Student: The target is D,D-heptose 1,7-bisphosphate phosphatase from Lentisphaerota, with this sequence: MRQRYVFLDRDDTLIVDKQYLREPAGIEFTPRALEGLQRLQAAGYGLVLVTNQSGIGRGLLTENDLAAVHARLRELLARQGLALDAIYYCPHHPQDGCRCRKPATGMLEQACRDFAVDIAQSVMIGDSEADIRMGRAFGLATIQLRLDDSRPNHGADYLAADLAEAADWLLKRPPSPHGKHAEG

The starting binder is this nanobody: QVQLVESGGGSVQAGGSLRLSCAASGKIFSIKMFGWFRQAPGKEREGVAALTTRSGRTYYADSVKGRFTVSLDNAKNTVYLQMNSLKPEDTALYYCAASKVVITGWDNENYYDYWGQGTQVTVSA

The two are predicted to dock like this:
């Protein structure tokens, strides 16, 4: 049975970007992030994190540093009744030419190998052009978070101020036609 | 609460085979990934193999690829590690681990939520 998923960027989507975050104590959720995810999970969405972590390839943090941050993140989410189904990250330097760094779709391809994903009923939520391009290329609905009005519109299906507004839009939209992204 | 109990360890000559078992019990429906880790004396614990529970996708360390096979018997809730062509450097305490999340870092022990006590494998020259 295929399931619908929310694919999330981490930095400036779920948590405030701290530029190569390596300390668990540095985790700060973005405005209304927990409220938004609680509503989406209650509606039956699985939650999957997809994040570029080039700090590893740049030598600015280690795999163990990232694991400690993500263990704390999972703990904080669990206190709010939230559970991630997966965490996918790209550890590569931007110059490595890998297939997993957003906007490439390798992490989404991996998710489809690990889970039965209903792409047409699933969504990519992120703040950057890389997030929106990846989601569009993969056939996902796309929501861009704009935490302030100075950020460019990258052509997402919807612009939201935060994850709670993203949840509002997503929970009100009609189901997409079979196998296709909704035509707008 | 998940409990993991390993068995099947022992002594074998180089070139031999062993099959490890890991019986899982408790709230196992939440487990998304099983892993096998090992720790040789004086060394850090390292990832050996892992398996995702929803799709059965497997991962292997380069040092064991082609020799070891991880599998899951859903009916028995038991994870196996078939170890063929064993070498003295495979000597270690082998641990079964389980995670409630699928992760890119399958071989990083810090992502795993539950652990067994381990079973010893000794490979003689």

Where do they meet?

Tutor: The nanobody's CDR3 pairs backbone to backbone with the target's D85 to Y89 stretch and reaches the helix spanning E63 to R74. CDR1 meets the target's D85, and CDR2 lies against its Q110 to F115. Numbering is sequential along each chain, not an antibody scheme. All structures and outcomes here are computed predictions and may not reflect real binding.

Student: The binder's V102 pairs with the backbone of the target's D85 and I87 and nestles against A86, Y88, D114 and F115. Would binding suffer with V102N?

Tutor: Yes, it is predicted to suffer. Asparagine keeps the backbone pairing but loses Y88 and D114. A polar amide probably suits this largely hydrophobic patch poorly, so the starting nanobody remains the working design.

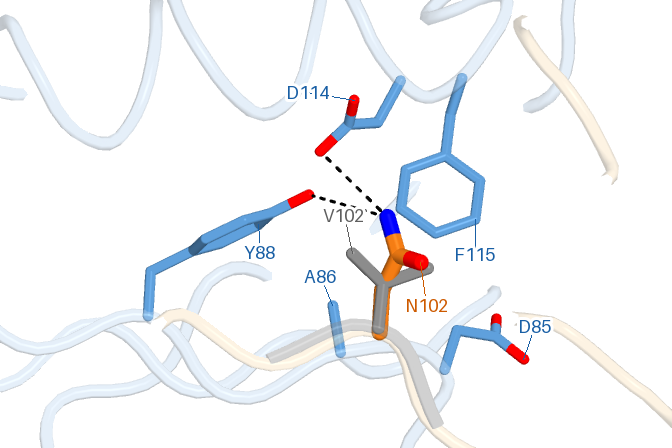
V102N beside the target's A86, Y88 and F115, with the old side chain gray, the new one orange and target residues blue. Each close-up shows one of several predicted models, with close polar atoms joined by dashes; the text counts only contacts that most of the models share.

Student: I only have budget for improvements. Does D113Q qualify? The binder's D113 forms a salt bridge with the target's R74.

Tutor: It doesn't; predicted binding goes down. Neutral glutamine only grazes R74, suggesting that the charge pairing matters.

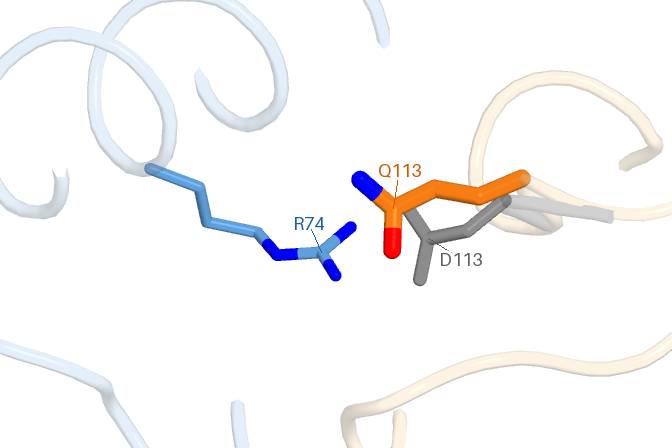
D113Q beside the target's R74.

Student: The binder's D107 has no steady contact, while N108 hydrogen-bonds to the target's N64 and E63 backbone. D107Y with N108E: keep or toss?

Tutor: Keep; predicted binding improves, making this the working design. Y107 rests on the target's E63 and hydrogen-bonds to it. E108 retains the N64 bond and lies against E63, N64 and A67. Broader coverage of the helix may explain the gain, though neither substitution can take the credit alone.

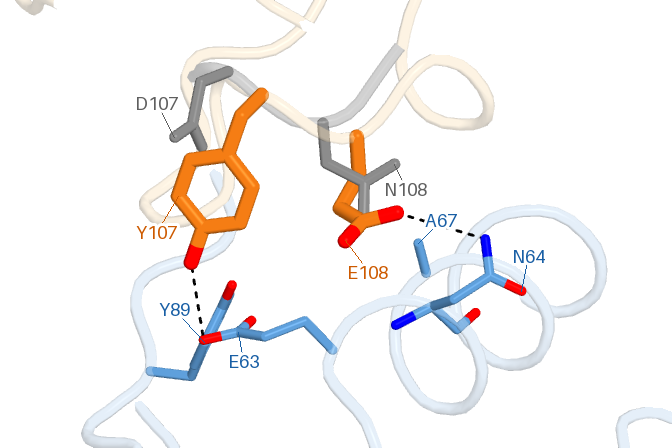
D107Y and N108E near the target's E63, N64 and A67.

Student: The binder's I103 touches the target's I87. Its Y111 lies against A67 and H70, hydrogen-bonding to H70 and, through its backbone, R74. Would I103V with Y111F hurt binding?

Tutor: Yes, the prediction is weaker binding. Valine hardly reaches I87, and phenylalanine adds contact with Y89 but makes neither hydrogen bond. The binder's E108 also loses its bond to N64. Any of these losses could contribute.

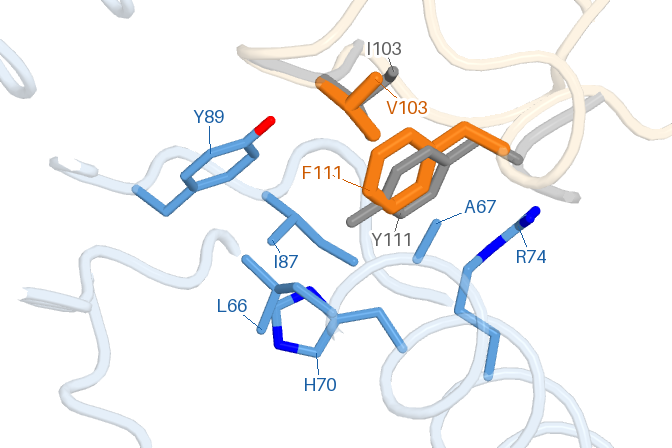
I103V and Y111F near the target's H70, I87 and Y89.

Student: Does Y107E with Y111N earn a place in my budget? Those binder tyrosines hold the target's E63 and its A67, H70 and R74, respectively.

Tutor: It doesn't; predicted binding is about flat, so the working design stays. E107 finds no steady partner, and N111 keeps only A67. The contacts don't explain why losing so much costs so little, but neither tyrosine looks indispensable.

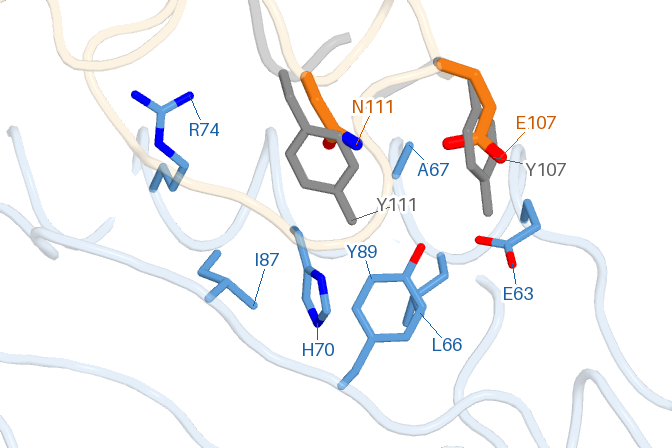
Y107E and Y111N near the target's E63, A67 and H70.

Student: The binder's E108 touches the target's E63, N64 and A67, with a hydrogen bond to N64. Keep or toss E108D?

Tutor: Toss; modelled binding worsens. Aspartate retains only A67. It has the same charge but is one carbon shorter, so reach or geometry probably matters.

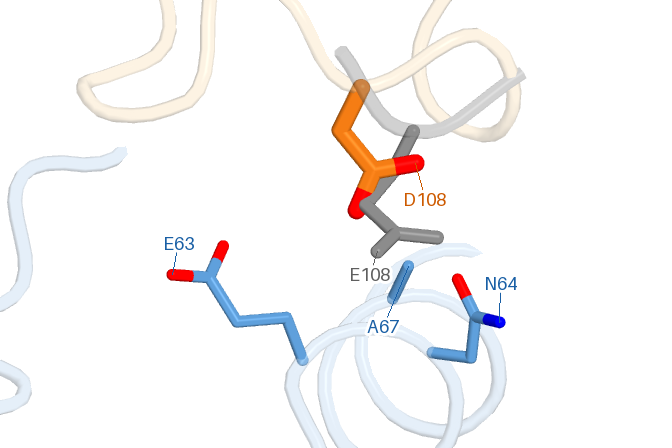
E108D beside the target's E63, N64 and A67.

Student: Would binding suffer with I103R and D113N, replacing the binder residues that touch the target's I87 and pair with its R74?

Tutor: Yes, predicted binding falls sharply, and no reliable arrangement of the complex emerges. Plausibly, the pair removes the acid that partners R74 while putting a bulky positive charge nearby, but their shares can't be separated.

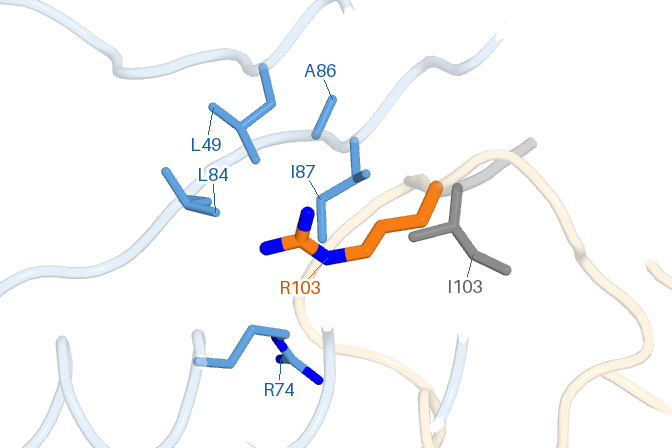
I103R overlaid on the working design's pose, near the target's R74, L84 and I87.

Student: The binder's V102 sits against the target's A86, Y88 and F115. Does V102G qualify as an improvement?

Tutor: It doesn't; expected binding drops steeply, and the binder's placement becomes too uncertain to read contacts. Glycine likely leaves the patch unfilled and loosens the backbone that pairs with the target.

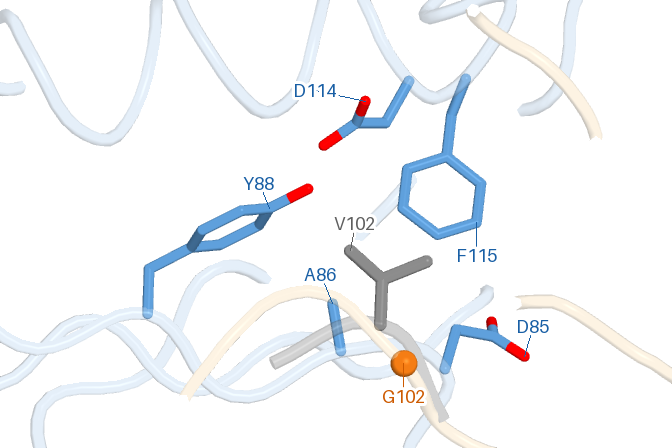
V102G overlaid on the working design's pose, near the target's A86, Y88 and F115.

Student: What about V102H at that same patch, with N110V, where the binder's asparagine touches the target's A67? Keep or toss?

Tutor: Toss; predicted binding is far worse. H102 keeps the backbone pairing and hydrogen-bonds to the target's D114, while V110 touches A67 and A71. These added contacts don't explain the drop. A polar ring may fit poorly at 102, but that change isn't isolated.

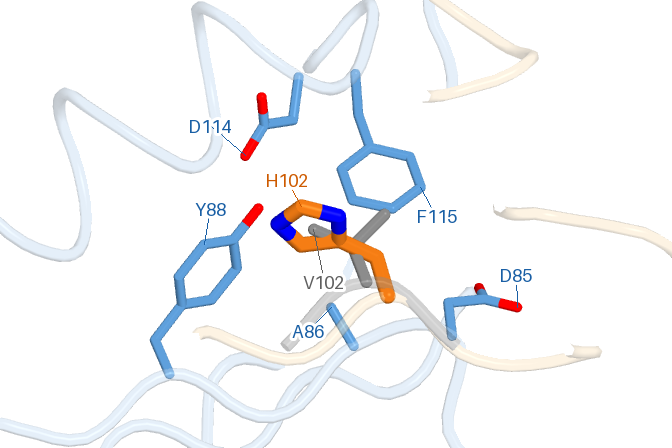
V102H among the target's A86, Y88, D114 and F115.

Student: Would V102I with Y107V weaken binding? They replace the binder's valine on that patch and its tyrosine on the target's E63.

Tutor: No, it is expected to hold roughly steady, and the working design is unchanged. Isoleucine preserves valine's contacts and also touches the target's D114, while V107 has no lasting contact. Another branched hydrophobic side chain seems acceptable at 102.

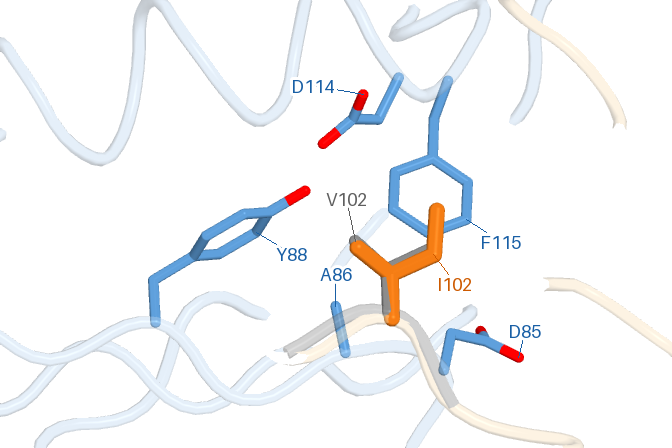
V102I among the target's A86, Y88, D114 and F115.

Student: The binder's T104 pairs with the target's I87 backbone, rests on Y89 and hydrogen-bonds to its backbone. Is T104V worth my budget, with Y107L replacing the tyrosine on E63?

Tutor: It isn't; computed binding goes down. V104 keeps the I87 pairing and touches Y88 and Y89 but loses the Y89 bond, and L107 lets go of E63. Since other designs tolerate losing Y107, threonine's missing hydroxyl is the likelier cause.

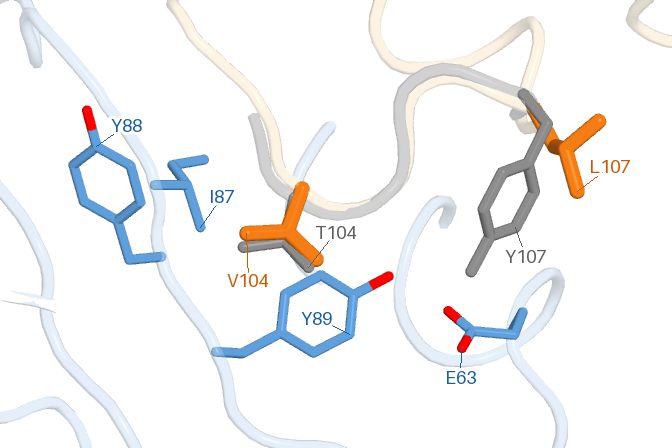
T104V and Y107L near the target's E63, I87 and Y89.

Student: The binder's I103 leans on the target's I87. I103T: keep or toss?

Tutor: Keep; predicted binding improves, and this becomes the working design. Threonine still touches I87 and adds a hydrogen bond to its backbone. A small branched side chain with a hydroxyl probably suits the exposed edge of a strand.

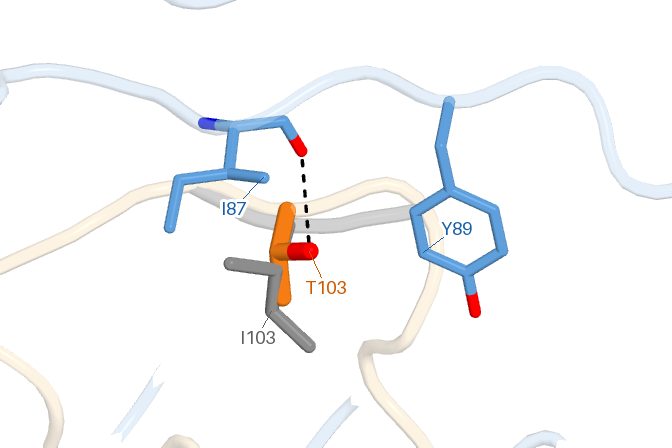
I103T beside the target's I87 and Y89.

Student: The binder's V101 touches the target's R74, A86 and I87, and E108 sits by E63 and A67 while bonding to N64. Would binding suffer with V101Q and E108H?

Tutor: Yes, severely, according to the prediction. Q101 hydrogen-bonds to R74 but loses A86. H108 keeps the N64 bond and removes a like-charge pairing with E63, yet the binder's T103 and Y107 both lose packing. Glutamine may disturb a spot suited to a compact nonpolar group, though histidine could share the blame.

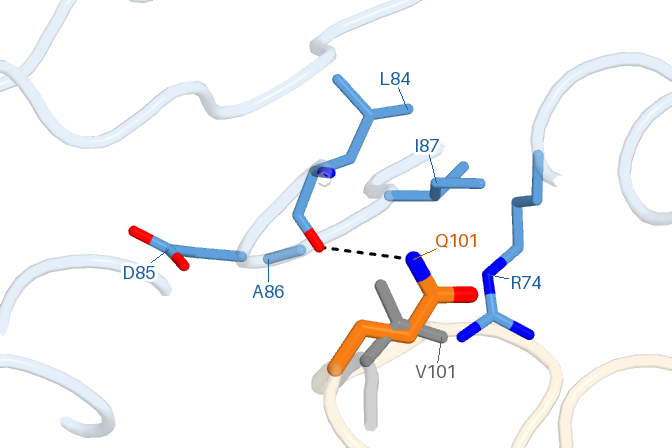
V101Q near the target's R74, A86 and I87.

Student: The binder's V102 and T104 pair with the target's strand and lie against Y88 and Y89, respectively. Does V102Y with T104W make my budget?

Tutor: It doesn't; predicted binding plunges. Y102 loses Y88. W104 reaches the target's C100, M107 and Q110 but gives up backbone pairing with I87. Two large rings probably crowd the strand out of its close fit.

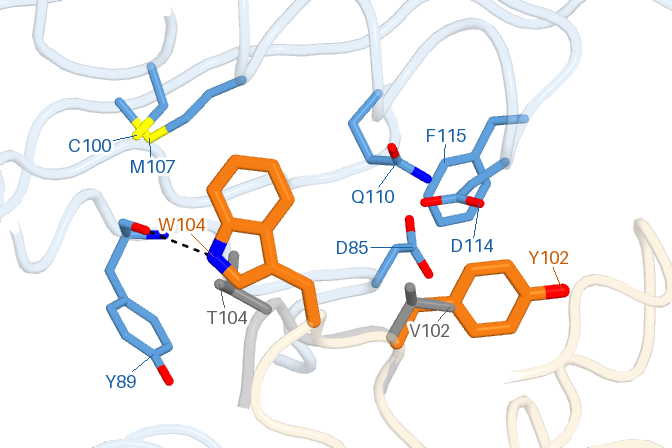
V102Y and T104W near the target's Y89, M107, Q110 and F115.

Student: The binder's R57 lies against the target's R113, also positive, and its N110 touches A67. Keep or toss R57A with N110L?

Tutor: Keep; modelled binding improves, giving a new working design. A57 only brushes the target's R113 and D114, while L110 covers A67 and A68. Relieved repulsion and hydrophobic packing on the alanines are both plausible reasons, and neither is isolated.

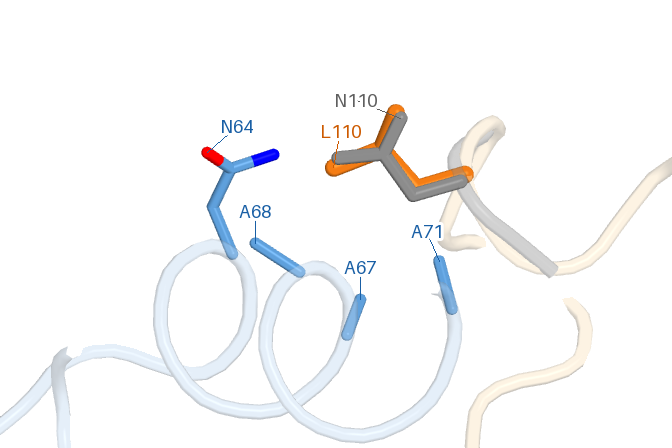
N110L beside the target's A67, A68 and A71.

Student: The binder's T52 touches the target's D114, and V101 sits among R74, L84, A86 and I87. Would T52Y with V101F hurt?

Tutor: Yes, binding is expected to weaken. Y52 still touches D114, and F101 trades L84 for D85, but the binder's S55 loses its hold on the target's R113 and D114. The added bulk may push neighbouring residues away.

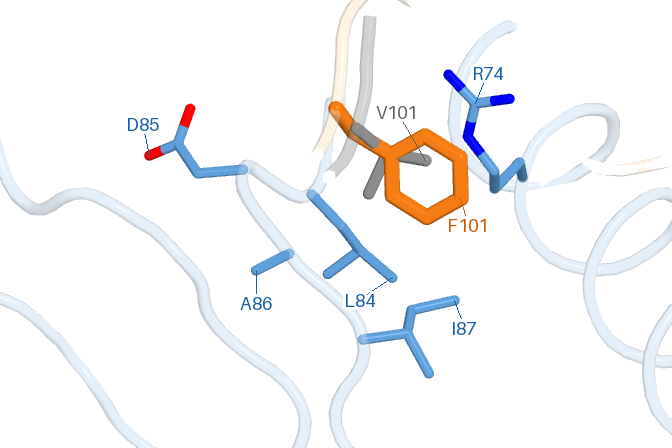
V101F among the target's R74, L84, D85, A86 and I87.

Student: The binder's Y59 hydrogen-bonds to the target's Q110 and D114. Does Y59I qualify, together with V101S at the spot between R74 and I87?

Tutor: It doesn't; computed binding is much weaker. I59 has no steady contact. S101 hydrogen-bonds to R74 and the L84 backbone but loses valine's packing. Those new bonds apparently can't make up for the combined losses.

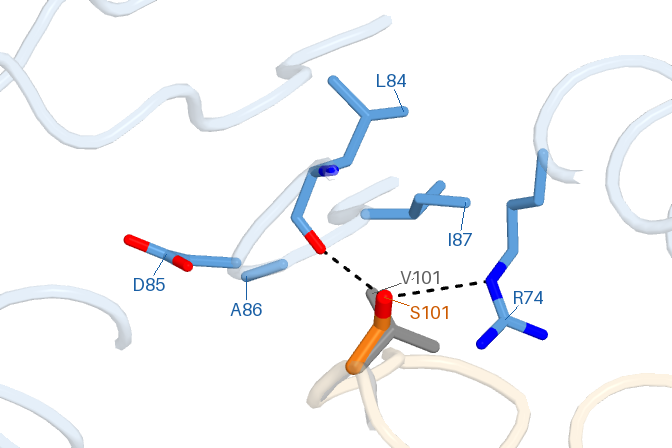
V101S near the target's R74, L84, A86 and I87.

Student: The binder's K32 forms a salt bridge with the target's D85 and touches F115. Its S55 bonds to the R113 backbone and touches D114. K32E with S55M: keep or toss?

Tutor: Toss; predicted binding is far worse, with no dependable binding position. Glutamate would face the like-charged D85, and methionine lacks serine's hydroxyl, so both could contribute.

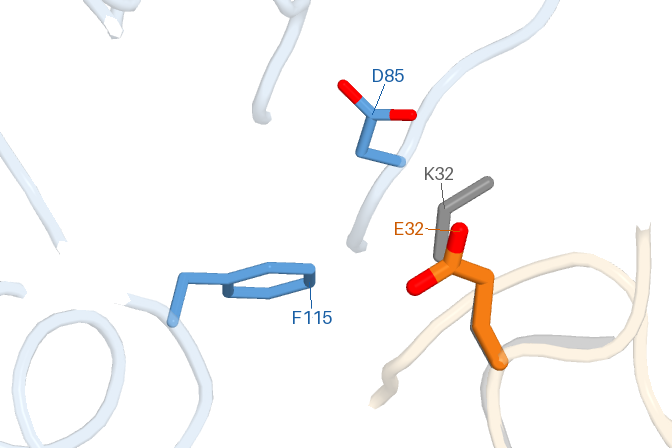
K32E overlaid on the working design's pose, beside the target's D85 and F115.

Student: Which design comes out best overall?

Tutor: The one carrying R57A, I103T, D107Y, N108E and N110L. It is predicted to bind far better than the start, with a confidently modelled interface. Its sequence is: QVQLVESGGGSVQAGGSLRLSCAASGKIFSIKMFGWFRQAPGKEREGVAALTTRSGATYYADSVKGRFTVSLDNAKNTVYLQMNSLKPEDTALYYCAASKVVTTGWYEELYYDYWGQGTQVTVSA

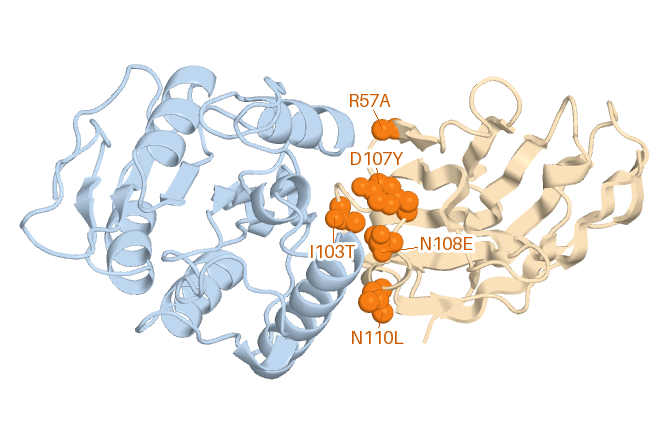
The final complex, with the target pale blue, the binder pale orange and side chains that differ from the start as orange spheres.

Student: So what does this target want from a binder?

Tutor: The predictions favor a CDR3 that pairs with the target's D85 to Y89 stretch using compact side chains: valine at binder position 101, valine or perhaps isoleucine at 102, and threonine at 103 and 104 to hydrogen-bond with the target's backbone.

Around that core, they favor complementary charges, with the binder's D113 facing the target's R74 and its K32 facing D85. Along the helix they prefer glutamate over aspartate at binder position 108, and the best design has leucine at 110 over the target's alanines. In CDR2 it keeps S55 and Y59 for hydrogen bonds and has alanine at 57, beside the target's R113. The evidence for binder positions 32, 55, 57, 59 and 110 comes only from paired substitutions, and the tyrosines at 107 and 111 appear more replaceable.

The predictions argue against glycine at 102, polar side chains at 101 or 102, large rings along the paired strand, and breaking either salt bridge. Extra contacts alone are no assurance of better predicted binding.